Side-chain chemistry of a nanobody against a bacterial Nudix hydrolase

This site on a bacterial Nudix hydrolase domain-containing protein posed a problem of mixed chemistry. Valines, prolines and aromatic rings lay among charged side chains and exposed loop backbone, so a binder had to cover greasy patches without stranding polar groups away from water.

Target sequence: MSFHYVVRSVVLSENQLLAVRVVGDDKFFLPGGHIEFGEPAKHALRREFQEELGITADVGAFLGAVENEWMEKSERQCEVNLLFTASSPNLVASELVISKEPHLEFLWLPLTEQGLASLYPPSLRTWLVSLAGQKINLENTELVAFWGSDLVKGN

Starting nanobody: QVQLVESGGGVVQPGRSLRLSCAASGSDFEPDLVGWYRQAPGKQRELVASINVRSGIINYADSVKGRFTISRDNSKNTMYLQMNSLKPEDTAVYYCYAWYGDGGGGHFDADNEYWGQGTQVTVSS

Predicted starting complex, target first:
């Protein structure tokens, strides 16, 4: 049994969401990864963008958190994901996003219920769709932090 | 620990065929993604072909579609790349690649990846 401390990004362009998957998988996730021991969350997110995409990302506002779980070789895994906005001039929906990691591919998903049907964890989907058509400023102080959990079913 | 060993590289004339093999040793070989990558001098390593073991989806680089075929032995310890109609542009070091997933957590840890040592393929007129 393991607990994971994770940071993930919400990157929006032209009402599309940047997502990542293992090449050929049917499940998508928000870009990001593990926060290392002693590492600030925003630093971890910038590091993951450098590692996975070779770019320097602007990491912006904290948006909230989501809990999740899964099984790995019959062992329960639980996590908390810290969610931040992120952006870069290199991340626009009209252009391919090229992964530096051989096992990953990045795609733009429409910010709709149908477009996010394969995004995990599922509790993010409705909240992310609610961001459609909104112009999210990195310094917007009017945002209420999101809280979601997909742990209830994996107890 | 998994070790990947390529074989089958060599020098061939254009239009000929080669078959690369990648043998896994040292443990159970149950990756989630397997593939072949290549790197020509002065260029970045690029995908040639991959198999997503869970979904069964196979991907090929556009430059090799219709000429190369990736496959896996039923024993699951060996992966192959059949390379037909070889061109000078196919000259590169070819690497076997395997990655082990985290069971669906979406963390994509690069530390779970394994590379072979590479085998040289030279297509020379």
């Amino acid at each position: 049994m393991s607990f994971h401390y994770v940071v993930r990004s919400v990157v929006l362009s032209e009402n599309q969401l940047l997502a990542v998957r293992v090449v050929g998988d049917d499940k998508f996730f928000l870009p990001g990864g593990h926060i290392e021991f002693g590492e600030p969350a925003k630093h971890a997110l910038r590091r993951e963008f450098q590692e996975e995409l070779g770019i320097t990302a602007d990491v912006g506002a904290f948006l909230g958190a989501v809990e999740n779980e899964w099984m790995e070789k019959s062992e329960r895994q639980c996590e908390v994901n810290l969610l931040f906005t992120a952006s870069s001039p290199n991340l626009v929906a009209s252009e391919l996003v090229i992964s530096k990691e051989p096992h990953l591919e990045f795609l733009w998903l429409p910010l709709t219920e149908q477009g996010l049907a394969s995004l995990y964890p599922p509790s993010l989907r409705t909240w992310l769709v609610s961001l459609a058509g909104q112009k999210i400023n990195l310094e917007n102080t009017e945002l209420v932090a999101f809280w979601g959990s997909d742990l209830v079913k994996g107890n | 620990q998994v070790q990947l060993v390529e074989s089958g590289g060599g020098v061939v004339q254009p239009g000929r065929s080669l078959r690369l093999s990648c043998a896994a040793s040292g443990s159970d070989f149950e990756p989630d993604l397997v593939g072949w990558y290549r790197q020509a001098p002065g260029k970045q390593r690029e995908l040639v072909a991959s198999i997503n073991v869970r979904s069964g989806i196979i991907n090929y680089a556009d430059s090799v579609k219709g000429r190369f075929t990736i496959s896996r032995d039923n024993s699951k310890n060996t992966m192959y790349l059949q390379m037909n109609s070889l061109k000078p542009e196919d000259t590169a070091v070819y690497y076997c690649y395997a990655w082990y997933g985290d069971g669906g957590g979406g963390h994509f840890d690069a530390d779970n990846e394994y590379w072979g040592q590479g085998t040289q393929v030279t297509v020379s007129s």

All structures and outcomes here were predicted by computer, and none was tested experimentally. Numbering runs sequentially along each chain rather than by an antibody scheme. Every substitution was made in the parent, the best nanobody so far, mostly in its binding loops, CDR1 to CDR3.

1. The first mutant changed D to Y at position 32 in CDR1 and W to F at position 99 in CDR3. D32 had no steady partner, while W99 lay against target V22 and H103. This mutant was predicted to bind better and became the parent. Y32 covered target V22 and hydrogen-bonded to D25, F99 kept H103, and binder R54 moved its salt bridge from target D25 to E72. Tyrosine plausibly suited this half-greasy, half-polar patch, although neither substitution was tested alone.

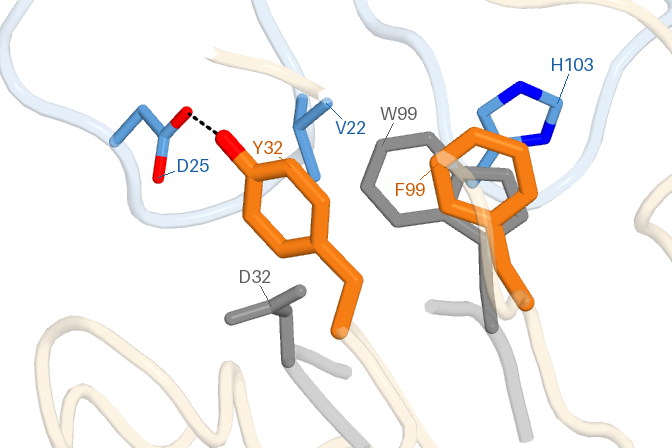
Substitutions D32Y and W99F with target V22, D25 and H103; old side chains are gray, new ones orange and target residues blue. Here and below, any dashes link polar atoms that lie close in one sampled model; only those that persist from model to model count as bonds in the text.

2. Next came F to Q at position 99 and E to Q at position 113. Both old residues touched target H103, and E113 sat near target E101. The parent was predicted to be by far the better binder. The pose shifted: Q113 hydrogen-bonded to target H103, but Q99 only grazed V22. Losing the ring may have unseated the nanobody.

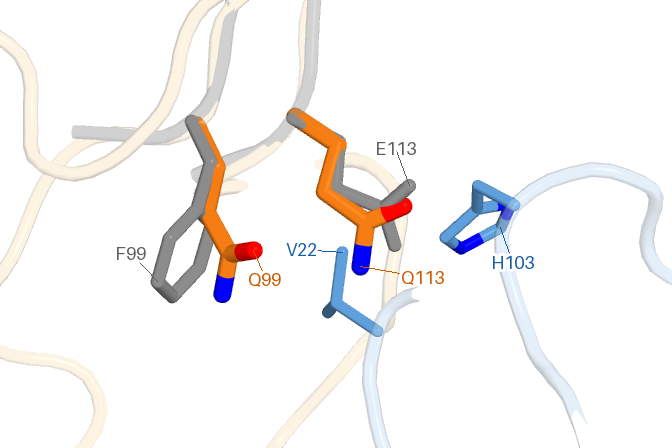
F99Q and E113Q with target V22 and H103, the old binder overlaid on the new pose.

3. This mutant combined N to E at position 52 in CDR2 with D to L at position 102 in CDR3. N52 had hydrogen-bonded to target D25 and the V23 backbone, and D102 to target W70. The computed effect on binding was unfavorable. E52 merely rested against target V23, and L102 moved to target V22 and L104. Lost hydrogen bonds, or a new acid near D25, could have been responsible.

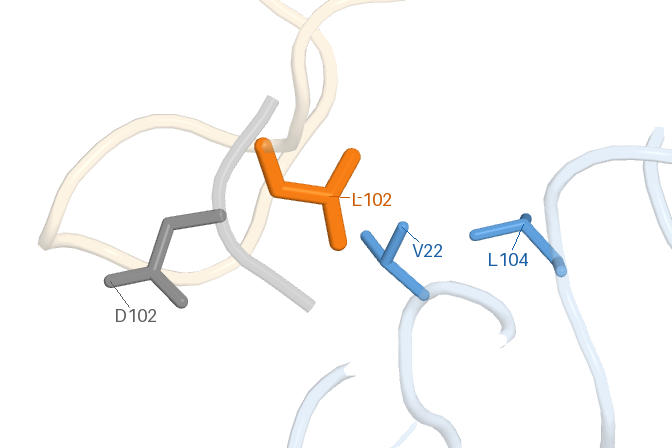
D102L with target V22 and L104, the old binder overlaid on the new pose.

4. The substitution G to F at position 106 altered a CDR3 residue whose backbone hydrogen-bonded to target R8. The mutant was predicted to bind far worse. F106 kept that bond and reached target F29 and Y120, but polar links to target D25, W70 and E72 disappeared. The loop probably needed glycine's small size or flexibility here.

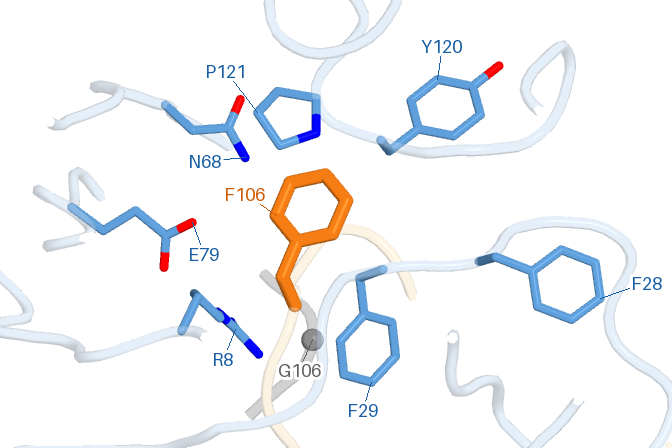
G106F with target R8, F29, Y120 and nearby residues.

5. N to Y at position 59 accompanied G to N at position 105. N59 had skimmed target V23 and G24, while the G105 backbone bonded to target R8. In the prediction, the parent remained much the stronger binder. Y59 met target V23, and N105 traded the R8 bond for contact with W70. Binder N52 also lost its bond to target V23, so the added surface perhaps failed to repay the broken bonds.

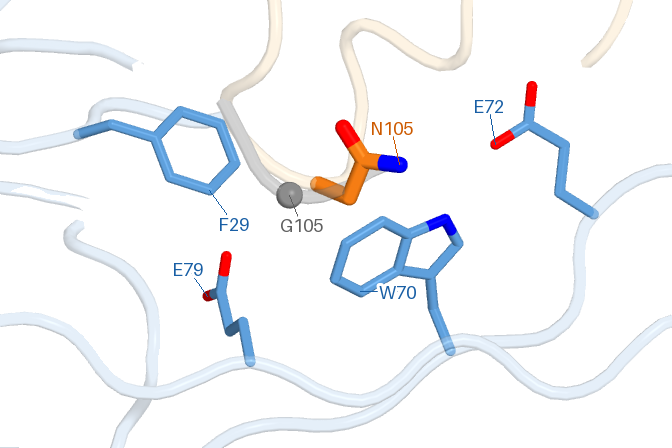
G105N with target F29, W70, E72 and E79.

6. I to H at position 57 was paired with D to V at position 102. I57 had rested on target G24, and D102 on target W70 and E72. The modelled effect was roughly neutral, and the parent stayed. H57 still covered G24 and V102 still touched E72, suggesting some latitude at both positions.

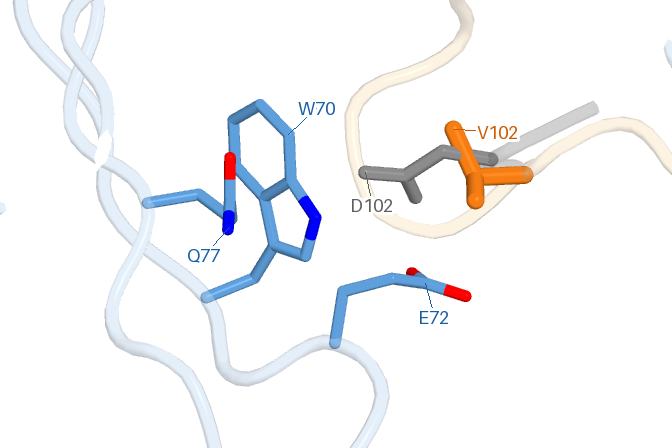
D102V with target W70, E72 and Q77.

7. In CDR3, Y to R at position 97 came with G to K at position 103. Y97 had lain against target P102 and H103, hydrogen-bonding to the latter, while G103 brushed target F29. Predicted binding was far worse. No reliable pose emerged, so new contacts could not be read. Either losing the ring or crowding the loop might have done it.

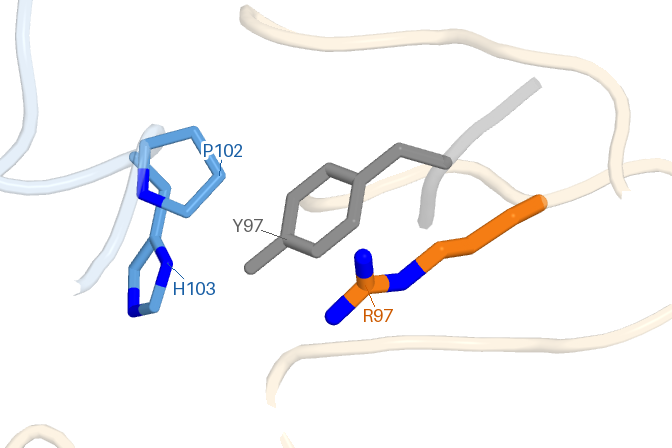
Y97R with target P102 and H103.

8. G to A at position 103 added one methyl group where glycine had scarcely reached target F29. The parent was expected to bind better. A103 made only glancing contact with target D25 and F29, while binder L33 lost target V22 and binder R54 lost its salt bridge. Even a small side chain may have disturbed the loop's shape.

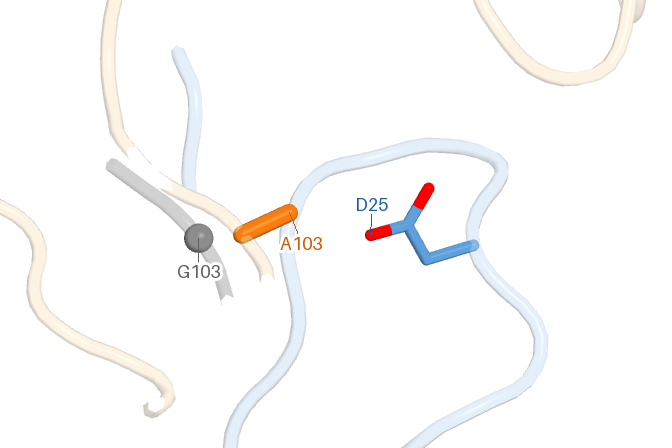
G103A with target D25.

9. E to S at position 113 replaced a CDR3 acid that touched target H103 and sat close to another acid, target E101. The predicted effect was favorable, and this mutant became the parent. S113 hardly touched either residue, and no contacts appeared elsewhere. Relief of charge repulsion was the likeliest reason; in mutant 2, the change at position 99 could have masked similar relief.

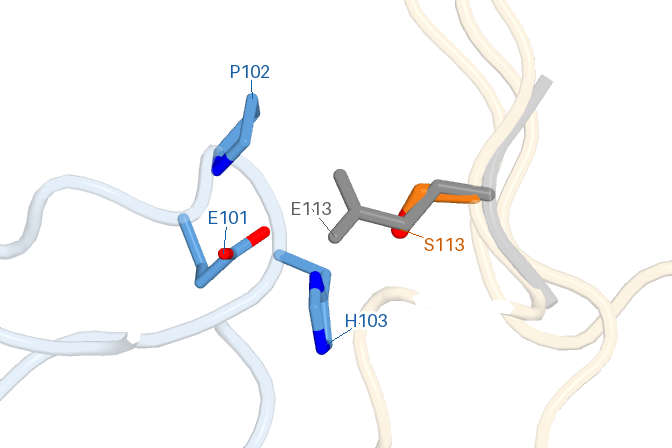
E113S with target E101, P102 and H103.

10. L to S at position 33 was joined by I to R at position 57. L33 had covered target V22 and V23, and I57 target G24. The mutant was predicted to bind far worse. It had no trustworthy pose to inspect, but stripping two hydrophobic side chains from one target loop was a plausible cause.

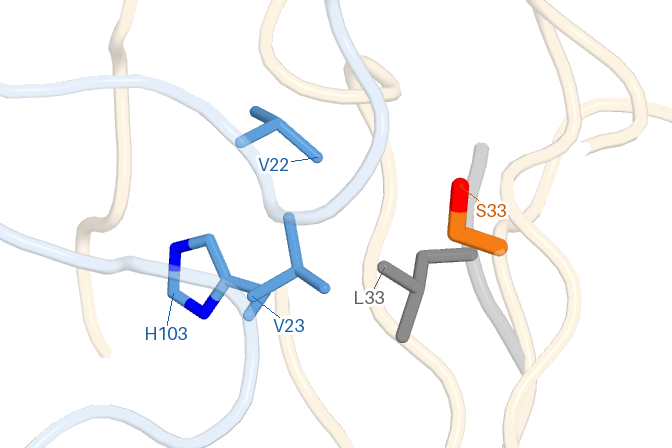
L33S with target V22, V23 and H103, the mutant overlaid on the earlier pose.

11. D to S at position 102 removed an acid that hydrogen-bonded to target W70 and lay near target E72. The mutant roughly matched the parent in computed binding and was not kept. S102 hydrogen-bonded to E72, while binder R54 lost its salt bridge there. Gains and losses may have cancelled.

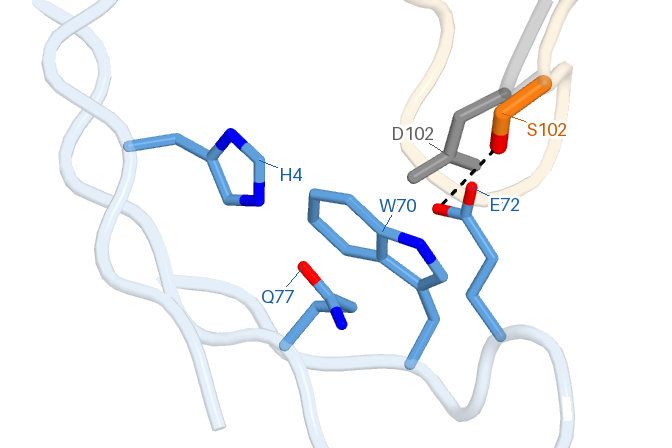
D102S with target H4, W70, E72 and Q77.

12. F to L at position 99 came with A to L at position 110. F99 had pressed against target H103, and A110 had grazed target E101. The predicted effect was strongly unfavorable. L99 switched to target V22, L110 found no steady partner, and binder Y32 lost V22. Leucine seemed a poor substitute for a flat ring, though L110 could have contributed.

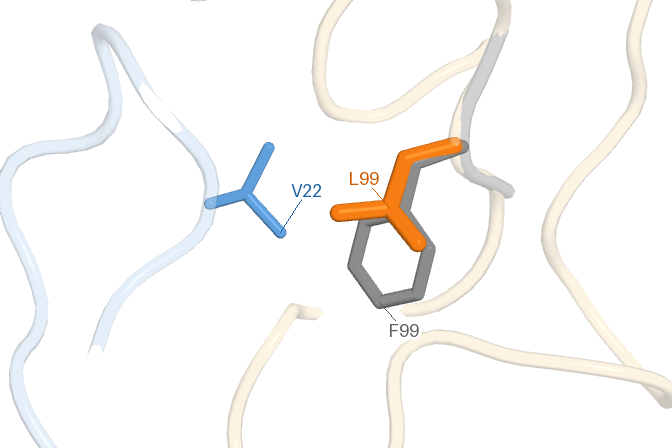
F99L with target V22, the old binder overlaid on the new pose.

13. This mutant changed G to L at position 105 and H to D at position 107. The G105 backbone had bonded to target R8; H107 had touched target H4, V6 and W70 and hydrogen-bonded to R8, H34 and E79. It was predicted to bind about as well, so the parent stayed. L105 kept the R8 bond, unlike N105 earlier, and covered W70, while D107 touched only H34. Leucine's packing may have offset the histidine's lost contacts.

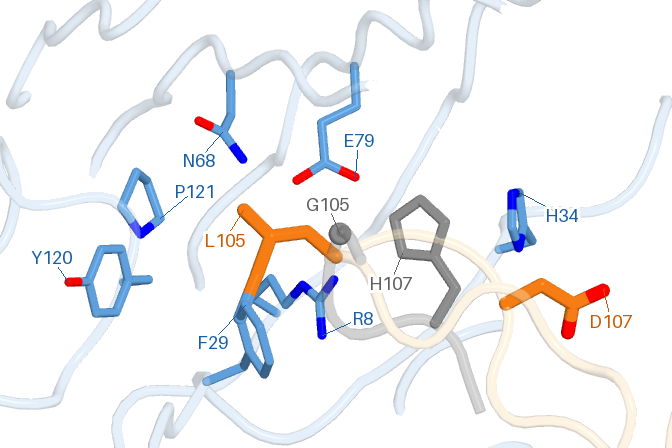
G105L and H107D with target R8, H34, E79 and nearby residues.

14. In CDR1, F to H at position 29 accompanied L to Q at position 33. Binder F29 had leaned on target K73, and L33 on target V22 and V23. The parent was modelled as far the better binder. H29 kept K73, and Q33 bonded to the V23 backbone, but binder N52 and S55 lost their bonds to that loop's backbone. Glutamine may have displaced CDR2 by competing for it.

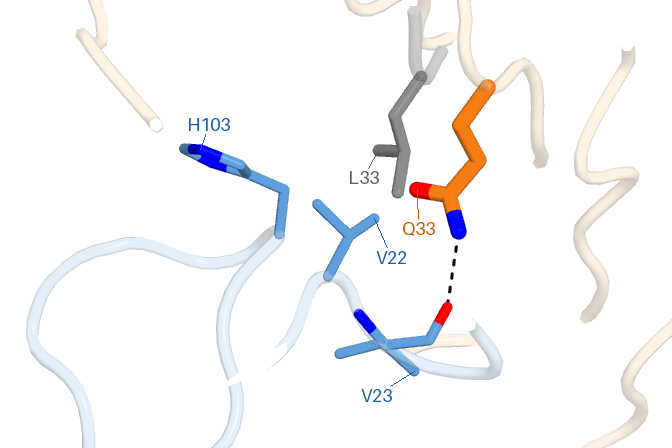
L33Q with target V22, V23 and H103.

15. I to T at position 57 was combined with F to I at position 99, replacing side chains that touched target G24 and H103, respectively. The computed effect was very unfavorable. The pose shifted, T57 nearly lost G24, and I99 moved to target V22. Each nonaromatic residue tried at 99 had abandoned H103, which pointed to a need for a ring, although all came with a second substitution.

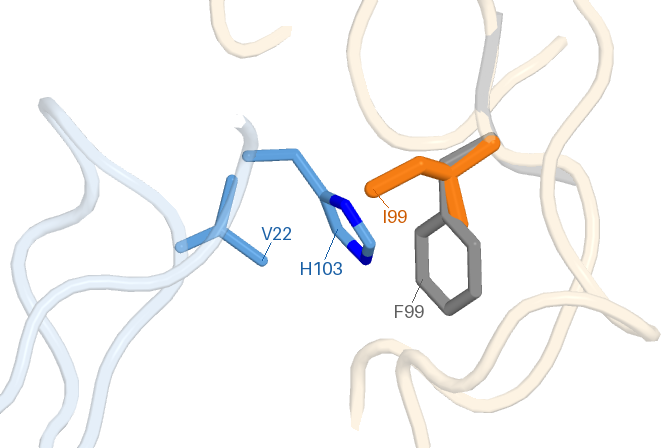
F99I with target V22 and H103, the old binder overlaid on the new pose.

16. L to F at position 33 came with F to M at position 108. L33 had covered target V22 and V23, while F108 lay among target V20, V22, F29 and L104. The mutant was predicted to bind better and became the parent. F33 spanned target V23 and H103. M108 occupied a different pocket, lined by target P31, G32, E48, F49, E52 and F106, and formed a backbone hydrogen bond with G32. Binder D109 also gained target G33 and H34. Flexible methionine may have let CDR3 reseat, but the credit could not be divided between the substitutions.

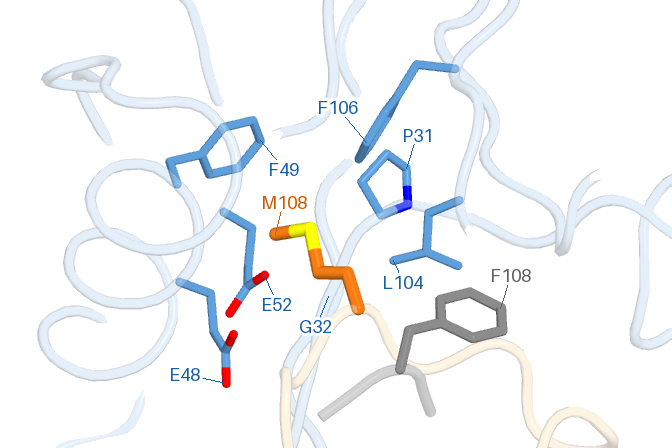
F108M with target P31, G32, E48, F49, E52, L104 and F106.

Mutant 16 was the best overall, carrying Y32, F33, F99, M108 and S113. It had a confidently modelled interface and was predicted to bind far better than the starting nanobody.

Final sequence: QVQLVESGGGVVQPGRSLRLSCAASGSDFEPYFVGWYRQAPGKQRELVASINVRSGIINYADSVKGRFTISRDNSKNTMYLQMNSLKPEDTAVYYCYAFYGDGGGGHMDADNSYWGQGTQVTVSS

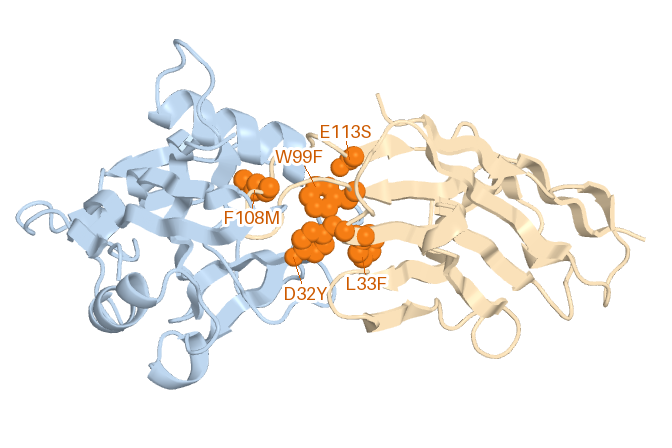
The final complex, with the target pale blue, the binder pale orange and side chains that differ from the start as orange spheres.

Taken together, the predictions favored aromatic binder residues at 32, 33, 97 and 99 against the target's V22–D25 and P102–H103 loops, supported by hydrogen bonds from binder N52 and S55. In CDR3 they favored glycine at 103 and 106, a backbone bond to target R8, a small neutral residue at 113 and, alongside F33, methionine at 108. Binder positions 57, 102, 105 and 107 tolerated some changes. Since many substitutions came in pairs, several of these preferences remained inferences. The predictions argued against polar residues at 33, nonaromatic ones at 99, an acid facing target E101, and extra bulk that cost existing hydrogen bonds.